# Side-chain swaps in an antibody against a bacterial mRNA interferase

The target is a bacterial mRNA interferase, an enzyme that cleaves messenger RNA. Its binding site spans strands and loops, where hydrophobic side chains lie among arginines and lysines.

Target sequence: MAVVAVQRFEVWLINLDPTQGSEINKTRPCVVLSPDEMNRYLRTVTIAALTSTRRDYPSRVDCTFQGKEGQVALDHIRSVDKTRLVRRLGVLSKATAQEVCDRLQEIFQY

The binder is an antibody Fv whose heavy chain (HC) and light chain (LC) are each numbered sequentially. Residues marked HC or LC are the binder's, and unmarked ones are the target's.

Starting design: VH: EVQLQQSGAELVKPGASVKLSCTASGFTITDYTMHWVKQRPEQGLEWIGRIVPYTGSTKYDPKFQGKATITADTSSNSAYLQLSSLTSEDTAVYYCSRFTIESALAYWGQGTLVTVSA VL: DIQMTQSPSSLSASLGGKVTITCKASQDIIYFLAWYQHKPGKGPRLLIHYADILEPGIPSRFSGSGSGRDYSFSISNLEPEDIATYYCLQYNNLYTFGGGTKLEIK

Co-folded model of the target and the binder:
């Protein structure tokens, strides 16, 4: 099985099903959060879904991706097998990627 | 359940204006973007424009600049389409729809017929 | 502005047959393409999004394919309920419907 070349902050269409309960489901755009060192060697990638269901949470980062308003849902981070990745759609802007990283550090700070 | 309920049919005279409504239930419009689409039998579907109710931001197809005005009212959970300076070319069914990144325009209202007649 | 050229404008086909409709974009739309079924008196029904992802509840006899500027939609095992007008929608940069395809079953 061919290994998919994936880089940090790329946005991919990813199949999230099956899921349980309140987990974000469906095949949808997701941003790759894991660093490229991990992406090169692991069979999985860490991702967060892009969502159009807006929430006023600290774990949500507002973004516009290819002209579409939404949020990066850092409250729904998931590790997925690379076989779930369907197609590459693009890359987050540098500004949005920086905000995502800043927010991740704030959320996970001990 | 997600539903979009549109206002009733309109019979209006040329030169007048009309304001159509689209009321959401099962979701809060400030969490999404709301779209309007025109349908004439011989011309098919045409995208008019959309509003982001959270920010009030609008975008329109150039063909509808100056013709259409899209607004939203968060207190009534409703989006509106105002059409000005009506002509026979504005006779159509008008649909509202909700856009999401994951499903495009998956939810639609039932449509509102506007008839422009002298 | 992205223009969409949908072909053909009308089709006539037999029950149980297969039809194919195409849409060509004026520039790369990167799989941001949806297909809709529209019947008189009802709102459009989403069939396919992201070029080939079937909407939940839509039968597998509906399918989509394509990339870049060139996209196709097919219906196999045609049924009487498939009489409708079909539209593509690009949603990569703003929103543009194709001109539509009227399907009749003879």
């Amino acid at each position: 099985m061919a290994v998919v070349a994936v880089q940090r902050f790329e946005v991919w269409l990813i199949n999230l099903d099956p899921t349980q309960g309140s987990e974000i489901n469906k095949t949808r755009p997701c941003v790759v959060l894991s660093p490229d060192e991990m992406n090169r060697y692991l069979r999985t990638v860490t991702i967060a879904a892009l969502t159009s269901t807006r929430r006023d949470y600290p774990s949500r980062v507002d973004c516009t991706f290819q002209g579409k308003e939404g949020q990066v849902a850092l409250d729904h981070i998931r590790s997925v097998d690379k076989t779930r990745l369907v197609r590459r759609l693009g890359v987050l802007s540098k500004a949005t990627a920086q905000e995502v990283c800043d927010r991740l550090q704030e959320i996970f700070q001990y | 359940e997600v539903q979009l309920q549109q206002s009733g049919a309109e019979l209006v005279k040329p030169g007048a204006s009309v304001k159509l409504s689209c009321t959401a239930s099962g979701f809060t419009i400030t969490d999404y973007t709301m779209h309007w689409v025109k349908q004439r039998p011989e011309q098919g579907l045409e995208w008019i424009g959309r509003i982001v109710p959270y920010t009030g931001s609008t975008k329109y197809d150039p063909k509808f600049q100056g013709k259409a005005t899209i607004t939203a009212d968060t207190s009534s959970n409703s989006a509106y389409l105002q059409l000005s300076s009506l002509t026979s070319e504005d006779t159509a069914v008008y649909y509202c729809s909700r856009f999401t990144i994951e499903s495009a325009l998956a939810y639609w209202g039932q449509g509102t017929l506007v008839t422009v007649s002298a | 502005d992205i223009q969409m050229t949908q072909s053909p404008s009308s089709l006539s086909a037999s029950l149980g047959g297969k039809v194919t409709i195409t849409c060509k974009a004026s520039q790369d739309i990167i799989y941001f393409l949806a297909w809709y079924q529209h019947k008189p008196g009802k709102g459009p029904r989403l069939l396919i999004h992201y070029a080939d992802i079937l909407e939940p509840g839509i039968p597998s006899r509906f399918s989509g394919s394509g990339s870049g500027r060139d996209y196709s939609f097919s219906i196999s095992n045609l049924e009487p309920e498939d009489i409708a007008t079909y539209y593509c929608l690009q949603y990569n940069n703003l929103y543009t419907f194709g001109g539509g395809t009227k399907l009749e079953i003879k």

All structures and outcomes here are computed by a prediction model, not measured, so real binding may differ. Each mutant is built from, and compared with, the best design so far, called the incumbent.

## 1. LC Asn92

Problem: What does tyrosine do in place of LC Asn92, in CDR-L3?

Solution: The mutant is predicted to bind more tightly and becomes the incumbent. Asparagine offers only a backbone hydrogen bond to Lys68. Tyrosine keeps it, and also packs against and hydrogen bonds to Gln66, probably thanks to its longer reach. Elsewhere, HC Ile101 gains contact with Leu50, Thr51 and Phe65.

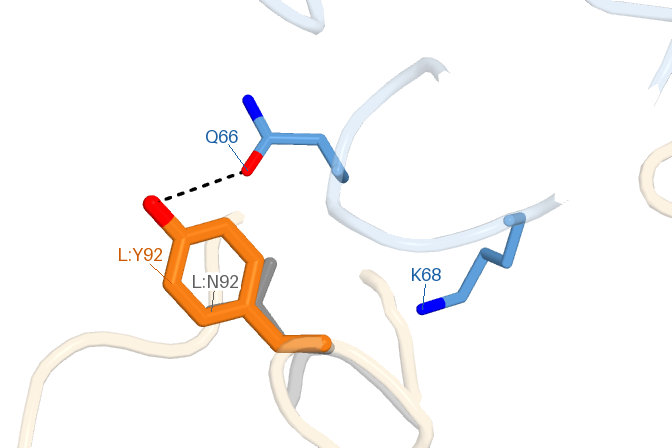
Tyrosine in place of LC Asn92 near Gln66 and Lys68, with the old side chain gray, the new one orange and target residues blue. These views use one predicted model apiece and draw its polar contacts as dashes; the text counts only contacts that most of the models share.

## 2. HC Thr100

Problem: How does lysine fare in place of HC Thr100, in CDR-H3?

Solution: Predicted binding is far weaker. Threonine rests against Ser52, whereas the mutant cannot be placed on the target with confidence. A long, positive side chain may be hard to fit beside an arginine-rich loop.

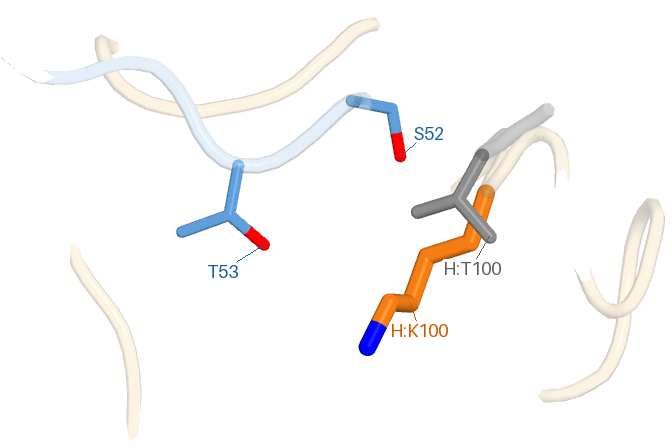
Lysine in place of HC Thr100, with Ser52 and Thr53.

## 3. HC Asp31

Problem: What follows from tyrosine in place of HC Asp31, in CDR-H1?

Solution: Predicted binding is about the same, and the incumbent stays. Tyrosine still packs on Arg54 but gives up aspartate's backbone hydrogen bond to it and the salt bridge with Arg55. That charge pair seems dispensable, perhaps because a ring against arginine compensates.

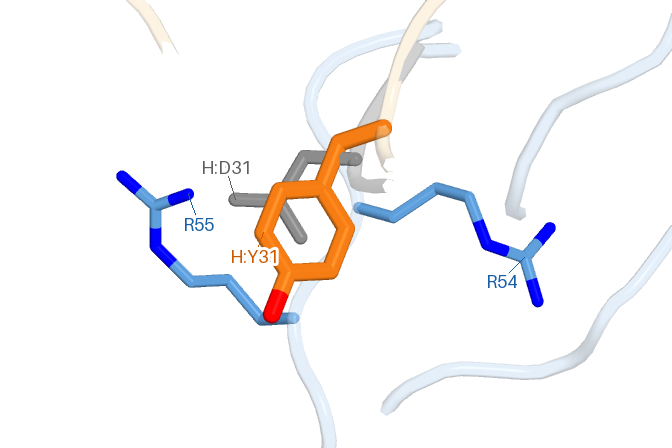
Tyrosine in place of HC Asp31, with Arg54 and Arg55.

## 4. HC Thr55 and HC Ala106

Problem: What happens with asparagine in place of HC Thr55, in CDR-H2, and aspartate in place of HC Ala106, in CDR-H3?

Solution: Predicted binding is stronger, and both swaps pass into the new incumbent. Neither position steadily touches the target before or after. The hydrogen bond from LC Tyr92 to Gln66 becomes a backbone one, and HC Asp31 loses its backbone bond to Arg54. These contacts do not explain the gain, and neither swap can be credited alone.

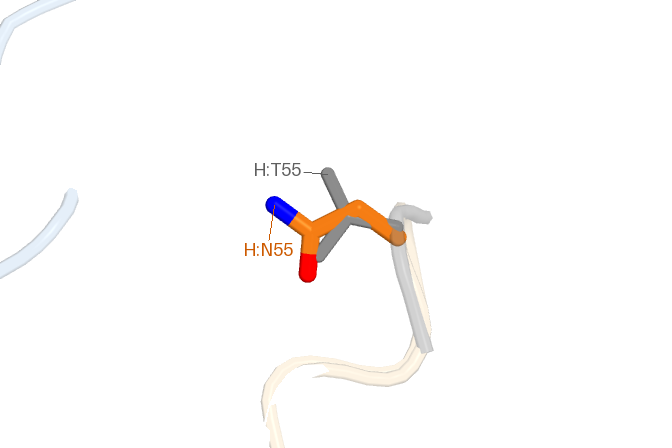
Asparagine in place of HC Thr55, with no target residue close enough to draw.

## 5. LC Tyr92

Problem: What is the effect of methionine in place of LC Tyr92?

Solution: This mutant is predicted to bind more weakly. Methionine still packs on Gln66 and keeps the backbone hydrogen bond to Lys68, but the one to Gln66 disappears. A rigid ring may hold this stretch in position better than a flexible chain.

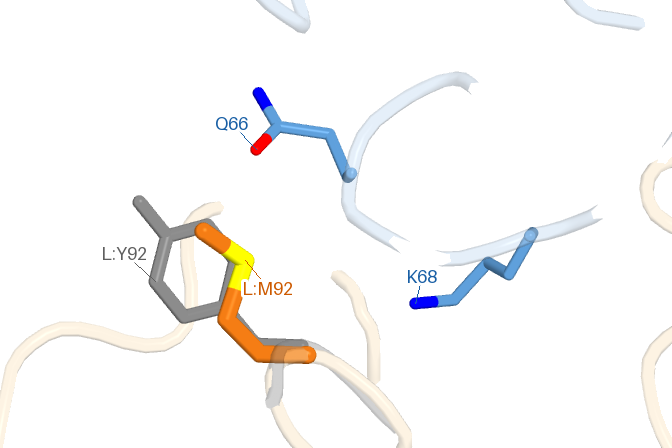
Methionine in place of LC Tyr92, with Gln66 and Lys68.

## 6. HC Ile101 and LC Tyr91

Problem: How do valine in place of HC Ile101, in CDR-H3, and glycine in place of LC Tyr91, in CDR-L3, fare together?

Solution: The pair is predicted to bind far more weakly. Valine retains Leu50, Thr51 and the backbone bond to Ser52 but no longer reaches Phe65 or Lys68. Glycine keeps its backbone bond to Lys68 without packing on it, and LC Tyr92 loses its backbone bonds. Thinner packing around Lys68 is a plausible cause, though either swap could be responsible.

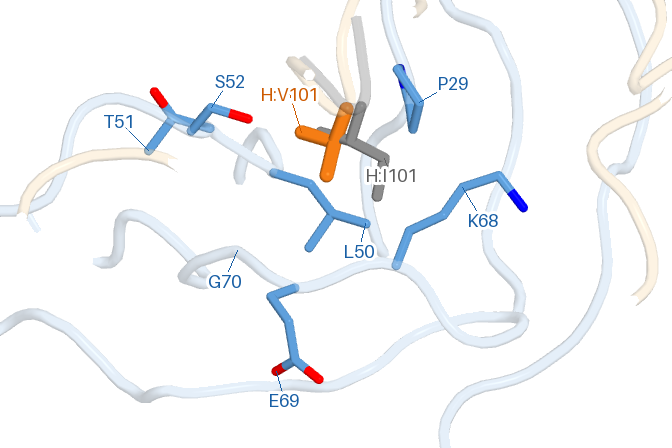
Valine in place of HC Ile101, with nearby residues including Leu50, Thr51, Ser52 and Lys68.

## 7. LC Tyr50 and LC Tyr92

Problem: What comes of phenylalanine in place of LC Tyr50, in CDR-L2, with threonine in place of LC Tyr92?

Solution: Far weaker binding is predicted. Phenylalanine still covers Leu13, Pro29 and Leu89, but the backbone hydrogen bond to Arg87 goes. Threonine loses Gln66 entirely, and Lys68 trades packing with LC Phe32 for LC Tyr95. Losing Gln66 may matter, as the earlier mutants suggest, but the swaps cannot be separated.

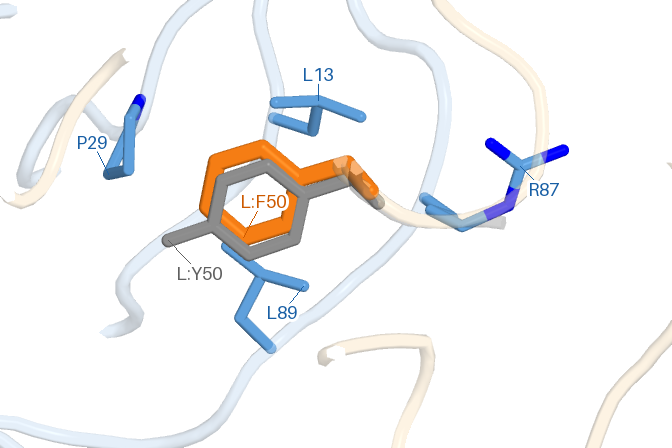
Phenylalanine in place of LC Tyr50, with Leu13, Pro29, Arg87 and Leu89.

## 8. LC Asp52

Problem: What does glutamine do in place of LC Asp52, in CDR-L2?

Solution: Predicted binding hardly changes, so the swap is not kept. The salt bridge with Arg87 becomes a hydrogen bond, and LC Tyr50 loses its backbone bond to that arginine. A neutral polar partner appears sufficient here.

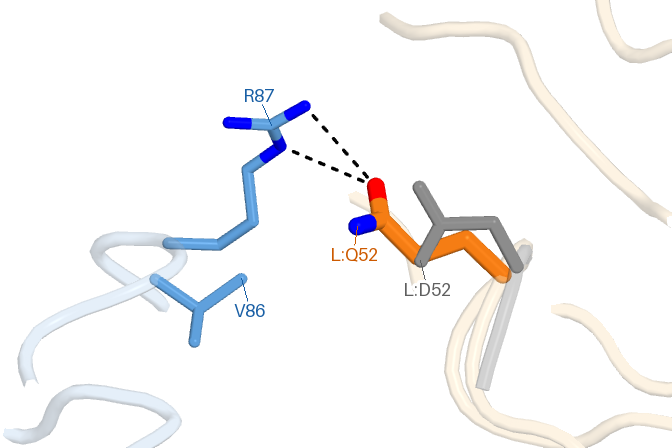
Glutamine in place of LC Asp52, with Val86 and Arg87.

## 9. LC Tyr31

Problem: How does glutamine fare in place of LC Tyr31, in CDR-L1?

Solution: The mutant is predicted to bind much more weakly. Glutamine packs on Arg87, as tyrosine does, and even adds a hydrogen bond, while LC Tyr92 loses its backbone bond to Gln66. An aromatic face probably suits this arginine's flat, charged end better than a flexible amide does.

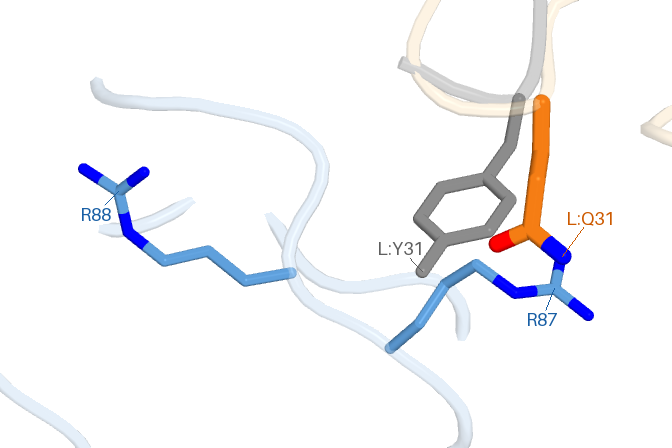
Glutamine in place of LC Tyr31, with Arg87 and Arg88.

## 10. LC Tyr31

Problem: What about glutamate in place of LC Tyr31?

Solution: Again, predicted binding is far weaker. Glutamate packs on Arg87 and forms a salt bridge with it, and the backbone bond from LC Tyr92 to Gln66 is again lost. Both replacements add a polar interaction yet fall behind, which suggests that the ring is what counts.

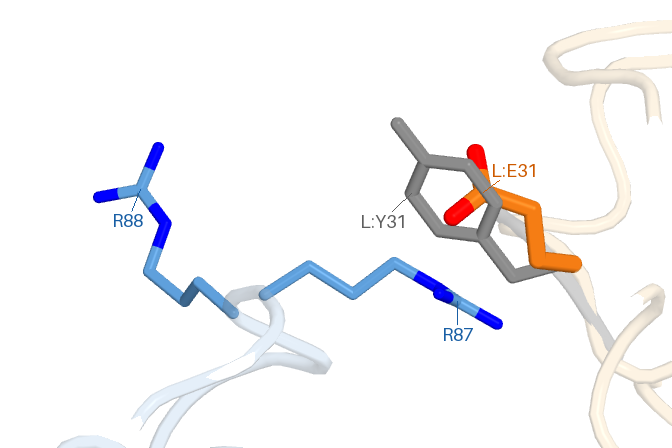
Glutamate in place of LC Tyr31, with Arg87 and Arg88.

## 11. HC Ile101 and HC Glu102

Problem: What results from valine in place of HC Ile101 with proline in place of HC Glu102, both in CDR-H3?

Solution: The combination is predicted to bind far more weakly, and its position on the target is uncertain. In the incumbent, glutamate forms a salt bridge with Arg28 and hydrogen bonds to the Ser52 backbone. Proline can do neither and may distort the loop, but the shorter valine could contribute too.

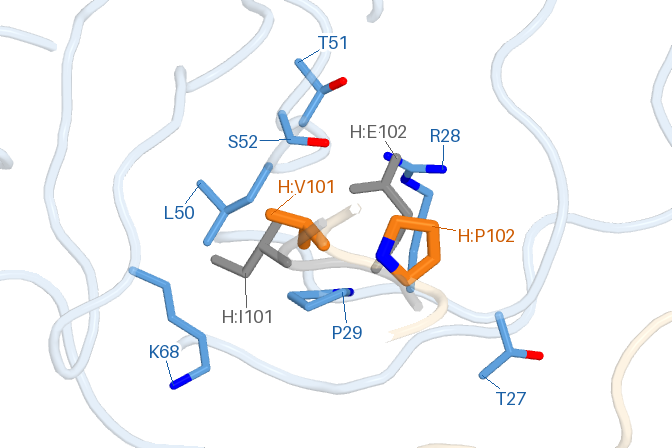
Valine and proline in place of HC Ile101 and HC Glu102, with nearby residues including Arg28, Leu50, Ser52 and Lys68.

## 12. HC Ile101

Problem: What happens with tryptophan in place of HC Ile101?

Solution: Weaker binding is predicted. Tryptophan keeps isoleucine's packing partners and adds Pro29 and Ser52, but loses the backbone hydrogen bond to Ser52. HC Thr100 and HC Glu102 also let go of Ser52, and HC Asp31 stops packing on Arg54. Despite some new contacts elsewhere, the bulky ring seems to displace its neighbours.

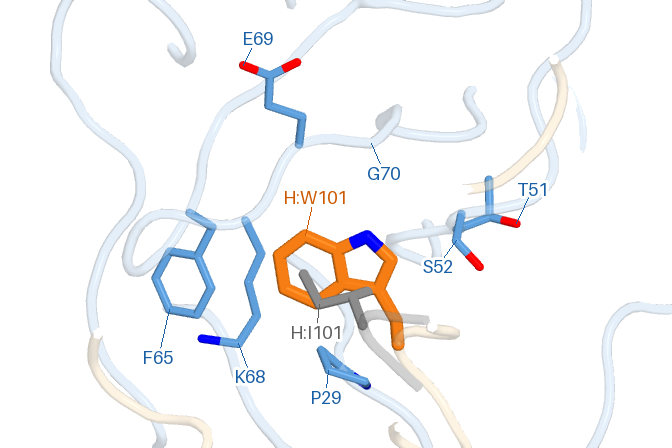
Tryptophan in place of HC Ile101, with nearby residues including Pro29, Ser52, Phe65 and Lys68.

## 13. LC Ile30 and LC Tyr50

Problem: How does methionine in place of LC Ile30, in CDR-L1, combine with leucine in place of LC Tyr50?

Solution: Predicted binding is much weaker. Methionine touches Leu89 just as isoleucine does. Leucine keeps the backbone bond to Arg87 but loses the packing on Leu13, Pro29 and Leu89, and LC Tyr92 loses its backbone bond to Gln66. Uncovering that hydrophobic patch is a likely cost, although neither swap is tested alone.

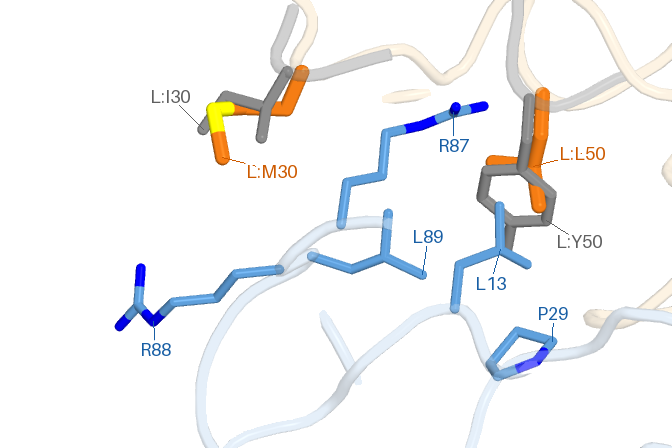
Methionine and leucine in place of LC Ile30 and LC Tyr50, with Leu13, Pro29, Arg87, Arg88 and Leu89.

## 14. LC Tyr91

Problem: What does asparagine do in place of LC Tyr91?

Solution: The mutant is predicted to bind about as tightly as the incumbent, which stays. Asparagine preserves both the packing and the backbone bond to Lys68, though LC Tyr92 loses its own bond to that lysine. A ring seems unnecessary here, since a smaller side chain makes the same contacts.

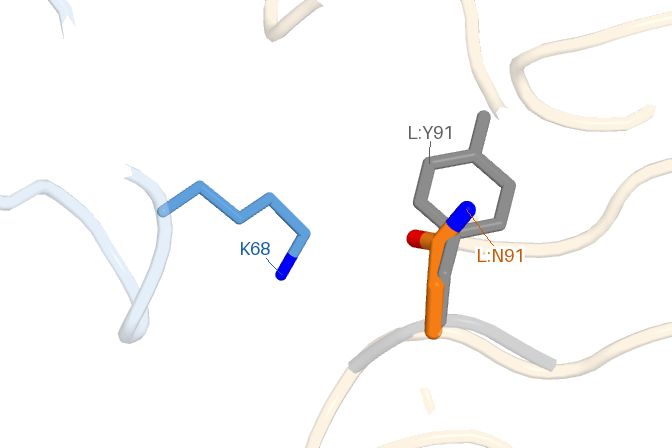
Asparagine in place of LC Tyr91, with Lys68.

## 15. HC Thr100

Problem: What is the effect of serine in place of HC Thr100?

Solution: Predicted binding is essentially unchanged, and the incumbent remains. Lacking threonine's methyl group, serine only grazes Ser52. At Thr53, HC Tyr32 loses a hydrogen bond while HC Asp31 gains packing. Set beside the lysine mutant, this suggests that staying small and neutral matters more than touching Ser52.

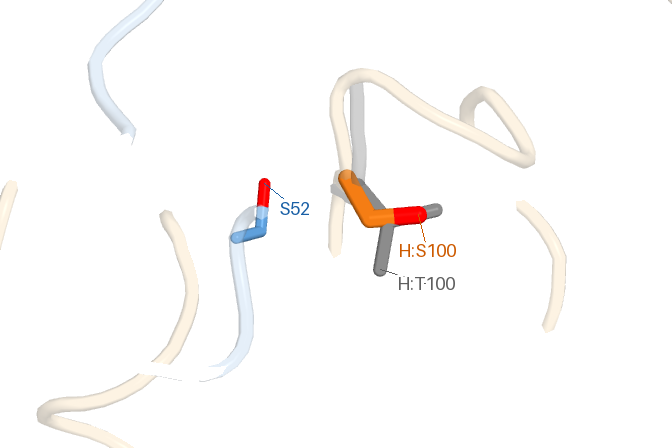
Serine in place of HC Thr100, with Ser52.

## 16. LC Tyr95

Problem: How does lysine fare in place of LC Tyr95, in CDR-L3?

Solution: It is predicted to bind more weakly. Tyrosine just brushes Lys68, and lysine makes no lasting target contact. HC Arg50 gains a salt bridge with Glu69, while LC Tyr92 loses its backbone bond to Gln66. Repulsion from Lys68 may contribute, but the contacts leave the cause unclear.

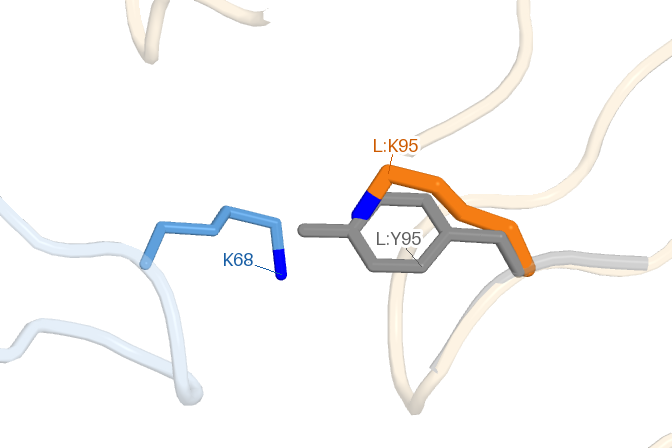
Lysine in place of LC Tyr95, with Lys68.

## The best design

Mutant 4 is the best overall, carrying LC Tyr92, HC Asn55 and HC Asp106. It is predicted to bind far more tightly than the starting design, with a confidently modelled interface.

Final design: VH: EVQLQQSGAELVKPGASVKLSCTASGFTITDYTMHWVKQRPEQGLEWIGRIVPYNGSTKYDPKFQGKATITADTSSNSAYLQLSSLTSEDTAVYYCSRFTIESALDYWGQGTLVTVSA VL: DIQMTQSPSSLSASLGGKVTITCKASQDIIYFLAWYQHKPGKGPRLLIHYADILEPGIPSRFSGSGSGRDYSFSISNLEPEDIATYYCLQYYNLYTFGGGTKLEIK

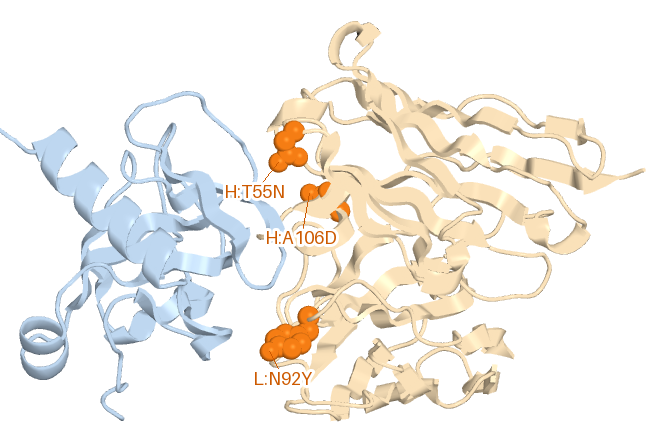
The whole final complex, with the target pale blue, the binder pale orange and side chains that differ from the start as orange spheres.

## What this target wants

The predictions favor tyrosine at LC 92 against Gln66, and at LC 31 against Arg87. At HC 101 they favor isoleucine, which reaches Leu50, Thr51, Phe65 and Lys68 while keeping its backbone bond to Ser52. Beside it, HC 100 suits a small, neutral side chain.

With less certainty, since the evidence comes from paired swaps, they favor keeping LC Tyr50 over Leu13, Pro29 and Leu89, and HC Glu102 against Arg28. HC Asn55 and HC Asp106 help as a pair, for reasons unknown. There is latitude at HC 31, LC 52 and LC 91, where the single swaps tried change little.

The predictions argue against lysine at HC 100 or LC 95, tryptophan's bulk at HC 101, and trading the ring at LC 31 for a hydrogen bond or salt bridge. Although this site is rich in positive charge, they tend to reward well-fitted packing over extra charge pairs.